A small binder lies along one edge of its target, with its first strand doing much of the work. That strand runs beside a target strand and bonds to it backbone to backbone, while a later strand and the start of a helix reach over to neighbouring surfaces. The target is AglB, an archaeal glycotransferase that attaches sugar chains to proteins, and the stretch shown may be only one domain of it. The complexes and the binding effects described here alike are predicted from structure, not measured.

The target sequence: MNPSDAAFPLEALQHYRLVHESDTPLTRGNQVKTFEHVPGAKIMGKAAAGTGVSAALAVMTNKGRAFVYQQSNVTDSRGEFTLTVPYSTEGPIANGTNFDTRPLGSYRVSVGDKTYEMKVPEEYVLSGSVITI

The starting design: HIYLAASIVRDAEGREVVREVRLELRGDDLHIYSPDGRLLDIIRNLSPATREEIRRLGDDVLAPAGF

Folding the sequences together gives this model.
């Protein structure tokens, strides 16, 4: 068995965003999830070394299913972190790769005890641009 | 842009397994097939920009990418 077949996590990808999903079969059968590869926007900053960081964004699919995209990391020995996220907070985008998913609000970013709400422009996701907090 | 599609299949033990798919652009619609040729999904009315990206990548854009 191919390891990627058995253990592929779909919700924590840094460079792939869900853009379309098929109907969920009622019984055994195939569901298709379609992703777009993107550079991803980079959320960067500093805190004490070993500090937990996370970003979360609610997303609505073309089937009316809501899920939370969530990524976490820990600051390095220099107290630095990067969270690379594939979803913008803009949508639907008429001139982008605009299938049928949309963000539901802003990212919630946690750095230790601090919490931030932040918007991530679509152009940052497509260009790999940095947002420093 | 590179597009990846993944088929989610439940095996006999109830485990979810990712399978590769084949993509075919037909007019404005993306047809998605299993490796054995069954039609699994159609994504309709793709934008011109998305169609152009898919044409550039060809029909087998979703090798079992080690993603």
């Amino acid at each position: 068995m191919n390891p990627s077949d058995a253990a592929f996590p779909l919700e924590a990808l840094q460079h792939y965003r869900l853009v379309h999903e098929s109907d969920t079969p009622l019984t055994r059968g195939n569901q298709v999830k379609t992703f777009e590869h993107v550079p991803g926007a980079k959320i960067m900053g500093k805190a004490a070394a070993g500090t937990g960081v996370s970003a979360a964004l609610a997303v609505m699919t073309n089937k009316g299913r809501a899920f939370v995209y969530q990524q976490s990391n820990v600051t390095d020995s220099r107290g630095e972190f990067t969270l690379t996220v594939p979803y913008s907070t803009e949508g639907p985008i008429a001139n982008g790769t605009n299938f049928d998913t949309r963000p539901l609000g802003s990212y919630r970013v946690s750095v230790g005890d601090k919490t931030y709400e932040m918007k991530v422009p679509e152009e940052y996701v497509l260009s790999g641009s940095v947002i420093t907090i | 842009h590179i597009y990846l599609a993944a088929s989610i299949v439940r095996d006999a033990e109830g485990r979810e397994v990712v399978r590769e798919v084949r993509l075919e652009l037909r007019g404005d619609d993306l047809h998605i097939y299993s490796p054995d040729g069954r039609l699994l999904d159609i994504i309709r009315n793709l934008s011109p920009a998305t169609r152009e990206e898919i044409r550039r990548l060809g029909d087998d854009v979703l090798a079992p990418a080690g993603f």

How does the starting design sit? Its strand residues L4, A6 and I8 form backbone hydrogen bonds with the target's F35, K33 and Q31, and I2 does the same with H37. Around this ladder, binder residue Y3 rests on the target's E36 and F99, I43 covers H20, T34 and F99, and D41 sits against S22 and V32. This is the first working design, the one each variant is compared with until another replaces it.

## V9N, L46F and F67E

Three substitutions arrive together. In the working design, V9 packs against the target's N30, L46 against F99, and F67 comes only marginally near F8. Would V9N, L46F and F67E disrupt binding to the target?

Yes, binding is predicted to be disrupted, plainly though not drastically. The model offers no reliable placement for the three new side chains, so their contacts can't be read. One possible reason is that F67E puts a charge near the nonpolar F8, but the trio is never separated. The working design stays as it is.

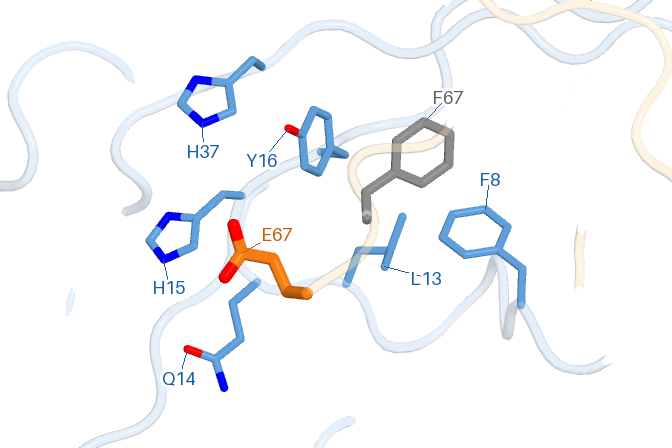
F67E laid onto the earlier design's pose, with the old side chain gray, the new one orange and target residues including F8, L13 and Y16 blue. In every panel, a dashed line is a polar contact in that particular model; the text follows the consensus of the predictions, so the two can differ.

## A6I and S7N

Now two neighbours on the first strand. A6 bonds through its backbone to the target's K33, and its small side chain adds little. S7 only grazes N30, Q31 and V32. Assume A6I and S7N are introduced. Is binding to the target predicted to drop?

No, it is predicted to rise, by a clear margin. I6 keeps the backbone bond to K33 and now packs against P3, L10 and F35. The N7 side chain hydrogen-bonds to N30 and to the backbone of Q31, and also packs on N30 and V32. The likely reason is a match of character, nonpolar against nonpolar and amide against polar groups, though the pair's shares can't be divided. Both substitutions join the working design.

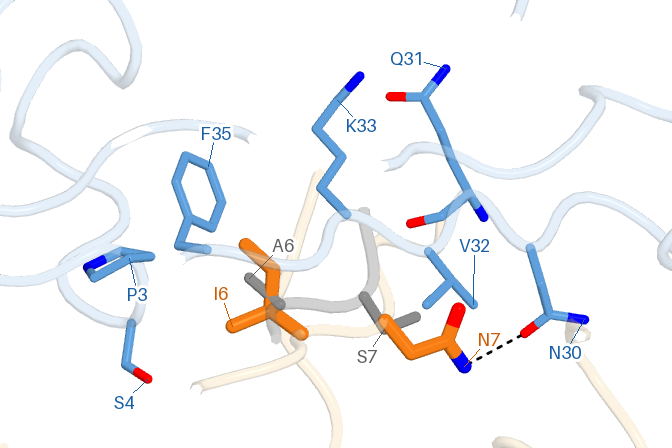
A6I and S7N beside the target's P3, N30, Q31, K33 and F35.

## A5E

Next door, A5 packs its small side chain against the target's T34. For the A5E variant, what is the direction of any change in binding to the target?

Downward: binding is predicted to deteriorate badly. No dependable pose emerges for E5, so its new contacts are unknown. Since this substitution stands alone, the loss belongs to it. Presumably a long, charged side chain is hard to fit where a methyl group sits close to T34. The working design keeps A5.

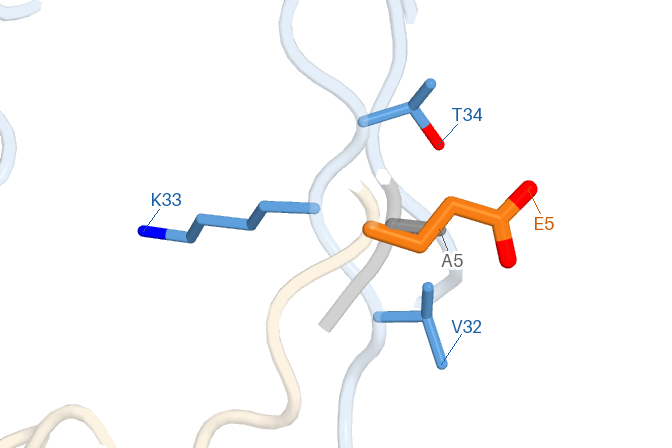
A5E, with the target's V32, K33 and T34.

## L4M and I6G

What do L4 and I6 do in the working design? L4 packs on the target's P3 and bonds through its backbone to F35. I6 packs on P3, L10 and F35, and its backbone bonds to K33. With L4M and I6G in place, would the binder hold the target more firmly?

No, much less firmly, according to the prediction. Neither new residue is placed with confidence. Glycine has no side chain to cover P3, L10 and F35, which may explain much of the fall, but L4M could contribute too. L4 and I6 stay.

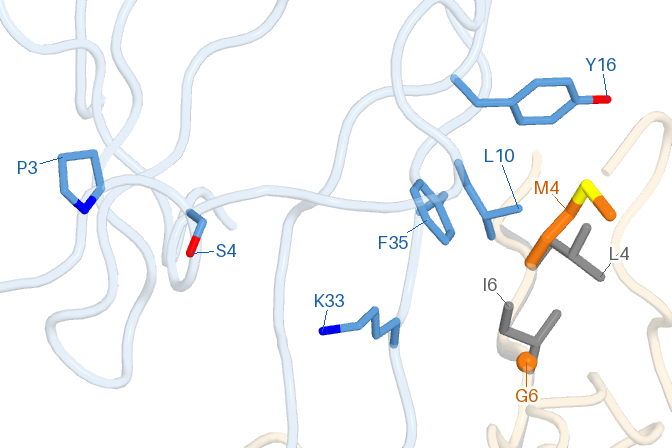
L4M and I6G, with target residues including P3, L10, K33 and F35.

## Y3R and D41I

These two sit on different strands. Y3 packs on the target's E36 and F99, while D41 hydrogen-bonds to H20 and rests against S22 and V32. Is the variant with Y3R and D41I likely to gain or lose affinity for the target?

It is likely to lose affinity, and the predicted loss is large. The model can't settle either new side chain. D41I removes a polar partner from H20, and Y3R removes an aromatic ring from F99; either could plausibly hurt, and nothing here tells them apart. The working design is unchanged.

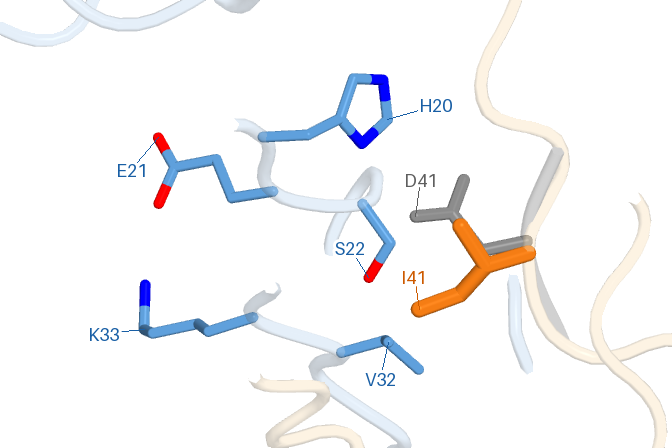
D41I laid onto the earlier design's pose, near the target's H20, S22 and V32.

## A49E

What about a residue at the rim? A49, on the helix, comes close to the target's N95 without making a firm contact. If we introduce A49E, should we expect the binder to improve?

No, the prediction shows no meaningful change. E49 is still only a loose neighbour of N95. Elsewhere, I6 gains packing on S4 and L40 loses its packing on N30. With so little contact at this position, a new charge probably has little to act on. The variant isn't carried forward, and A49 remains.

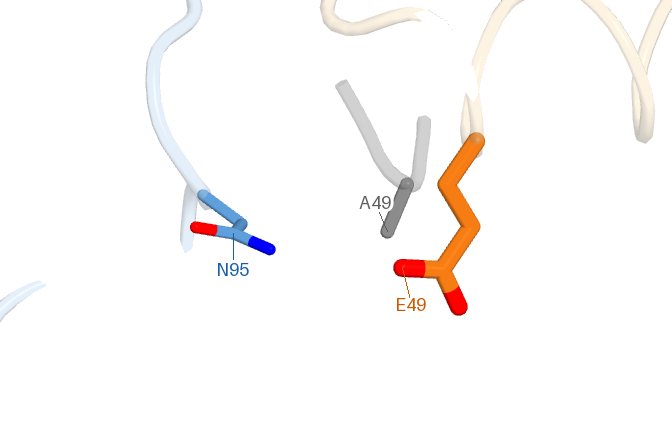
A49E beside the target's N95.

## I43T and L46V

Here are two nonpolar residues facing the same aromatic ring. I43 packs on the target's H20, T34 and F99, and L46 also packs on F99. Would I43T and L46V disrupt binding to the target?

Yes, binding is predicted to be severely disrupted. No trustworthy pose shows where T43 and V46 go. Both are smaller than what they replace, and threonine is more polar as well, so weaker nonpolar cover over F99 is a reasonable guess. The pair was never split. The working design keeps I43 and L46.

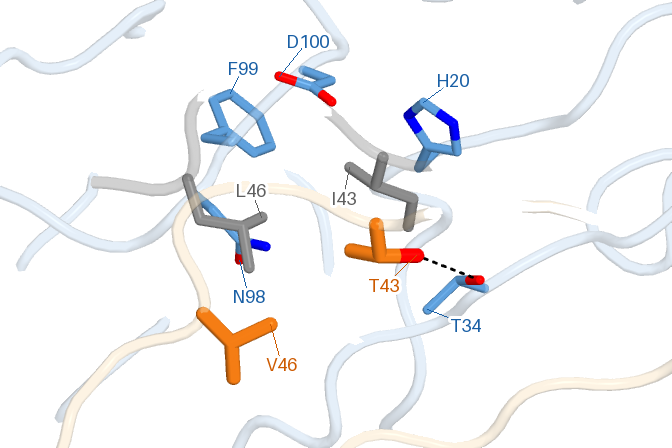
I43T and L46V around the target's H20, T34 and F99.

## I2R and A65E

I2 bonds to the target's H37 through its backbone, and A65 has no steady contact with the target. Assume I2R and A65E are introduced together. Is binding to the target predicted to drop?

No, it is predicted to rise clearly. Yet the listed contacts hardly move: R2 keeps the same backbone bond to H37, and E65 still has no steady partner. The contacts therefore don't explain the gain, and neither substitution can claim it. Both enter the working design.

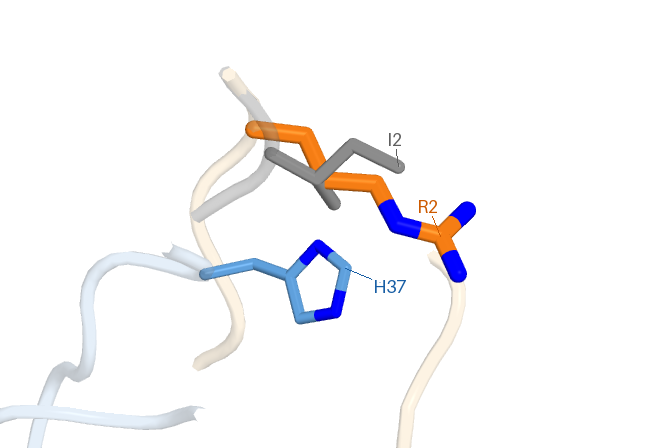
I2R beside the target's H37.

## H1W and V18L

H1 packs on the target's E36, while V18 has no steady target contact at this stage. For the variant with H1W and V18L, which way does binding to the target move?

Downward, and a long way, by the model's estimate. W1 merely skirts Y16 and H37 and loses the packing on E36. L18 does gain packing on F8, but I6 gives up L10 and L46 gives up F99. A large nonpolar ring may be a poor neighbour for the charged E36, though V18L is also in play. The working design keeps H1 and V18.

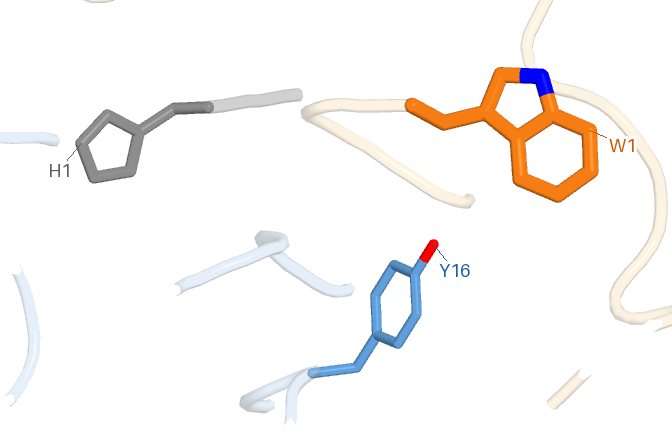
H1W near the target's Y16, with the old binder laid onto the new pose.

## N7L and V18F

N7 hydrogen-bonds to the target's N30 and packs on N30 and V32. V18, again, has no steady partner. With N7L and V18F in place, would the binder hold on more firmly?

No, the prediction is far less firmly. L7 still packs on N30, but the hydrogen bond is gone, as is the packing on V32. F18 picks up P3 and S4, and F67 also reaches P3. Those added contacts don't rescue the variant. Leucine can't replace the amide's hydrogen bond, which probably matters, although V18F may share the blame. Nothing is carried forward.

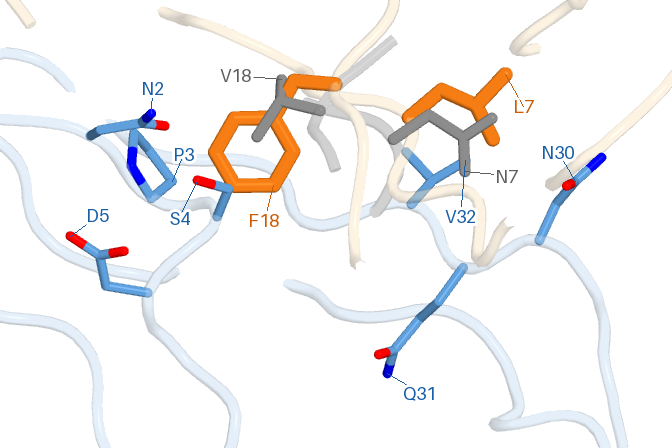
N7L and V18F, with target residues including P3, S4, N30 and V32.

## V21T

Can a residue that never touches the target matter? V21 sits in a loop with no steady target contact. Is the V21T variant likely to gain or lose affinity for the target?

It is likely to gain affinity, with a clear predicted improvement. T21 makes no steady contact either, and L4 even loses packing on Y16 while N7 loses V32. The contacts offer no explanation, but as the only substitution here, V21T earns the credit. It joins the working design.

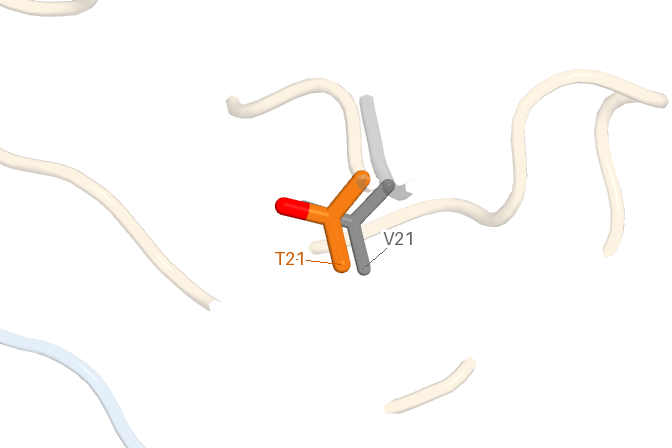
V21T, with no target residue close enough to be drawn.

## H1R, I6A and N7A

Three substitutions now fall at the start of the first strand and just before it. H1 hydrogen-bonds to the target's E36 and packs on it. I6 covers P3, L10 and F35 and bonds through its backbone to K33. N7 hydrogen-bonds to N30 and packs there. If we introduce H1R, I6A and N7A, should we expect the binder to improve?

No, expect a steep predicted decline. R1 only brushes H37, despite a charge that might have suited E36. A6 keeps the backbone bond to K33 but loses its side-chain packing, and A7 passes near Q31 and V32 without the bond to N30. Trimming two useful side chains to methyl groups is a plausible cause, with H1R's part unresolved. The working design stands.

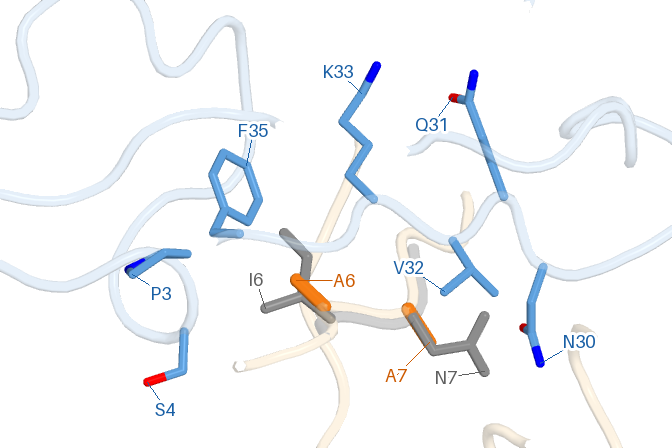
I6A and N7A, with target residues including P3, N30, K33 and F35.

## L40Y and E65Y

L40 packs on the target's V32, and E65 now bonds to H37 through its backbone. Would L40Y and E65Y disrupt binding to the target?

Yes, a plain disruption is predicted. Y40 hardly meets V32, and Y65 loses the link to H37, while N7 gains packing on V32. The larger, more polar tyrosine may simply suit V32 less well than leucine, but E65Y clouds the verdict. L40 and E65 stay in the working design.

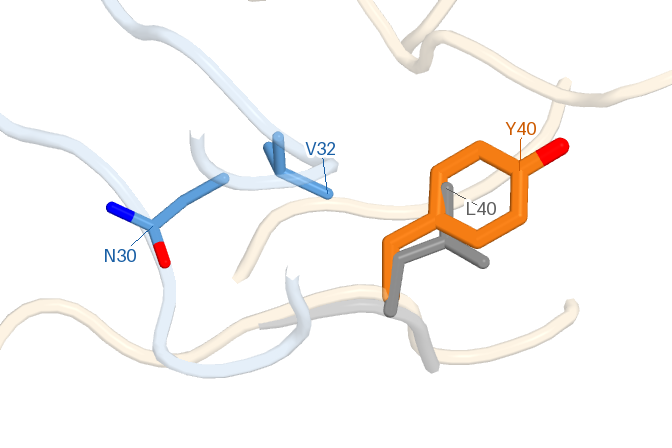
L40Y beside the target's N30 and V32.

## N7Q and L40F

N7 still hydrogen-bonds to the target's N30 and packs on it, and L40 still packs on V32. Assume N7Q and L40F are introduced. Is binding to the target predicted to drop?

Yes, it is predicted to drop sharply. Neither new side chain has a confident position. Glutamine carries the same amide as asparagine on a longer chain, so the extra length may be the trouble, but L40F could equally be responsible. Neither substitution is kept.

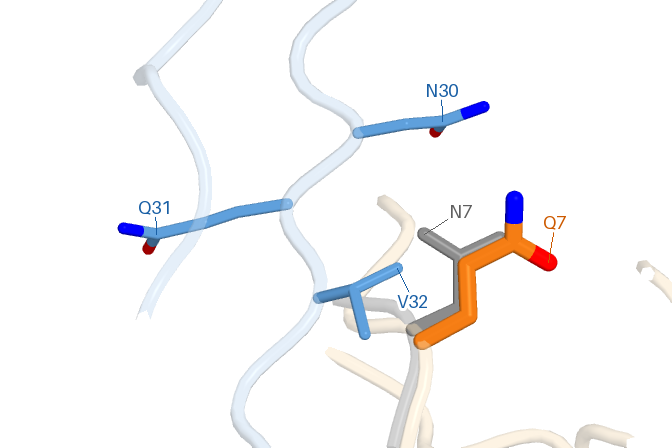
N7Q near the target's N30, Q31 and V32.

## T50V

T50, on the helix, packs on the target's F99. For the T50V variant, what is the direction of any change in binding to the target?

There is no clear direction: predicted binding stays about level. V50 packs on T97 instead of F99. Elsewhere R2 forms a salt bridge with E36 and L4 regains Y16, yet these contacts bring no predicted gain. Threonine and valine are similar in size, which fits a small effect. The working design keeps T50 for now.

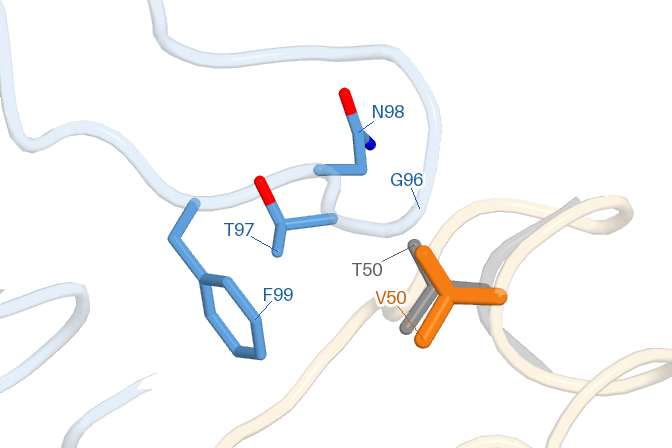
T50V beside the target's G96, T97 and F99.

## E20P, T50V and L57Q

The same T50V returns with company. T50 packs on the target's F99, while E20 and L57 have no steady target contact. With E20P, T50V and L57Q in place, would the binder hold the target more firmly?

Yes, more firmly, by a clear predicted margin. V50 now packs on both T97 and F99, R2 packs on E36 and forms a salt bridge with it, and L4 meets Y16, while L4 and I6 lose P3. P20 and Q57 still touch nothing steadily. Since T50V alone leaves the prediction level, the gain seems to need E20P, L57Q or both, and the contacts don't say why. All three join the working design.

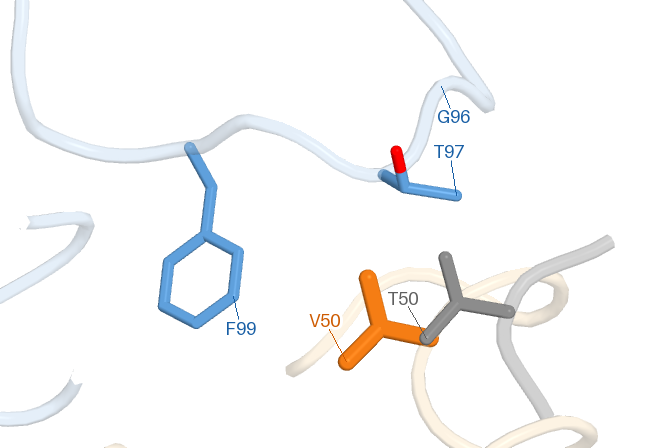
T50V, in the variant that also has E20P and L57Q, beside the target's G96, T97 and F99.

## The design that remains

No variant follows, so the working design is now the final one. It is predicted to bind far better than the starting design, and the model is confident of its interface.

The final design: HRYLAINIVRDAEGREVVRPTRLELRGDDLHIYSPDGRLLDIIRNLSPAVREEIRRQGDDVLAPEGF

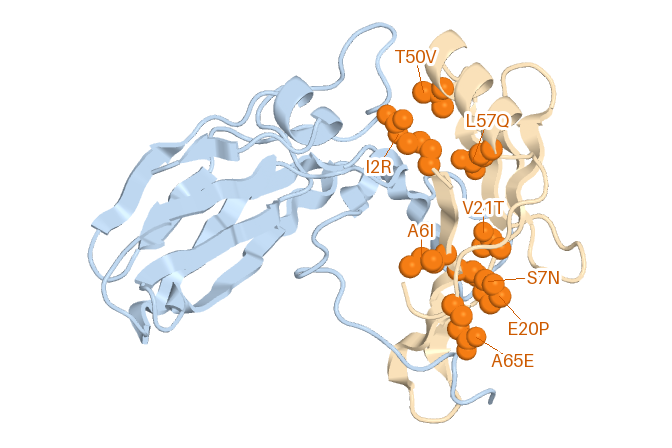
The whole final complex, with the target pale blue, the binder pale orange and the side chains that differ from the start shown as orange spheres.

## What this target wants from a binder

What, then, do the predictions favor? First, a strand that pairs with the target's stretch from Q31 to H37. Along it, position 5 should stay small, since glutamate alone is very costly there. Position 6 favors isoleucine, whose nonpolar side chain reaches F8 and F35 in the final design; alanine and glycine appear only in poorer combinations. Position 7 favors asparagine, which hydrogen-bonds to N30. Leucine, alanine and glutamine all come with large losses, though always beside other substitutions.

Second, nonpolar cover around F99. Y3, I43 and L46 supply it, and the variants that change them all fare worse, though never through one substitution alone. Position 50 tolerates threonine or valine. L40 against V32 and D41 near H20, S22 and V32 also look worth keeping, with the same doubt.

Third, care near E36. R2 pairs its positive charge with it in the final design, but R1 does not, so position matters as well as charge. Tryptophan at position 1 also appears in a losing pair.

Finally, look beyond the interface. V21T helps with no target contact at all, and E20P and L57Q may do so together or singly. Avoid charge in tight spots, avoid trimming the nonpolar residues that cover the target, and don't assume that more contacts mean better predicted binding.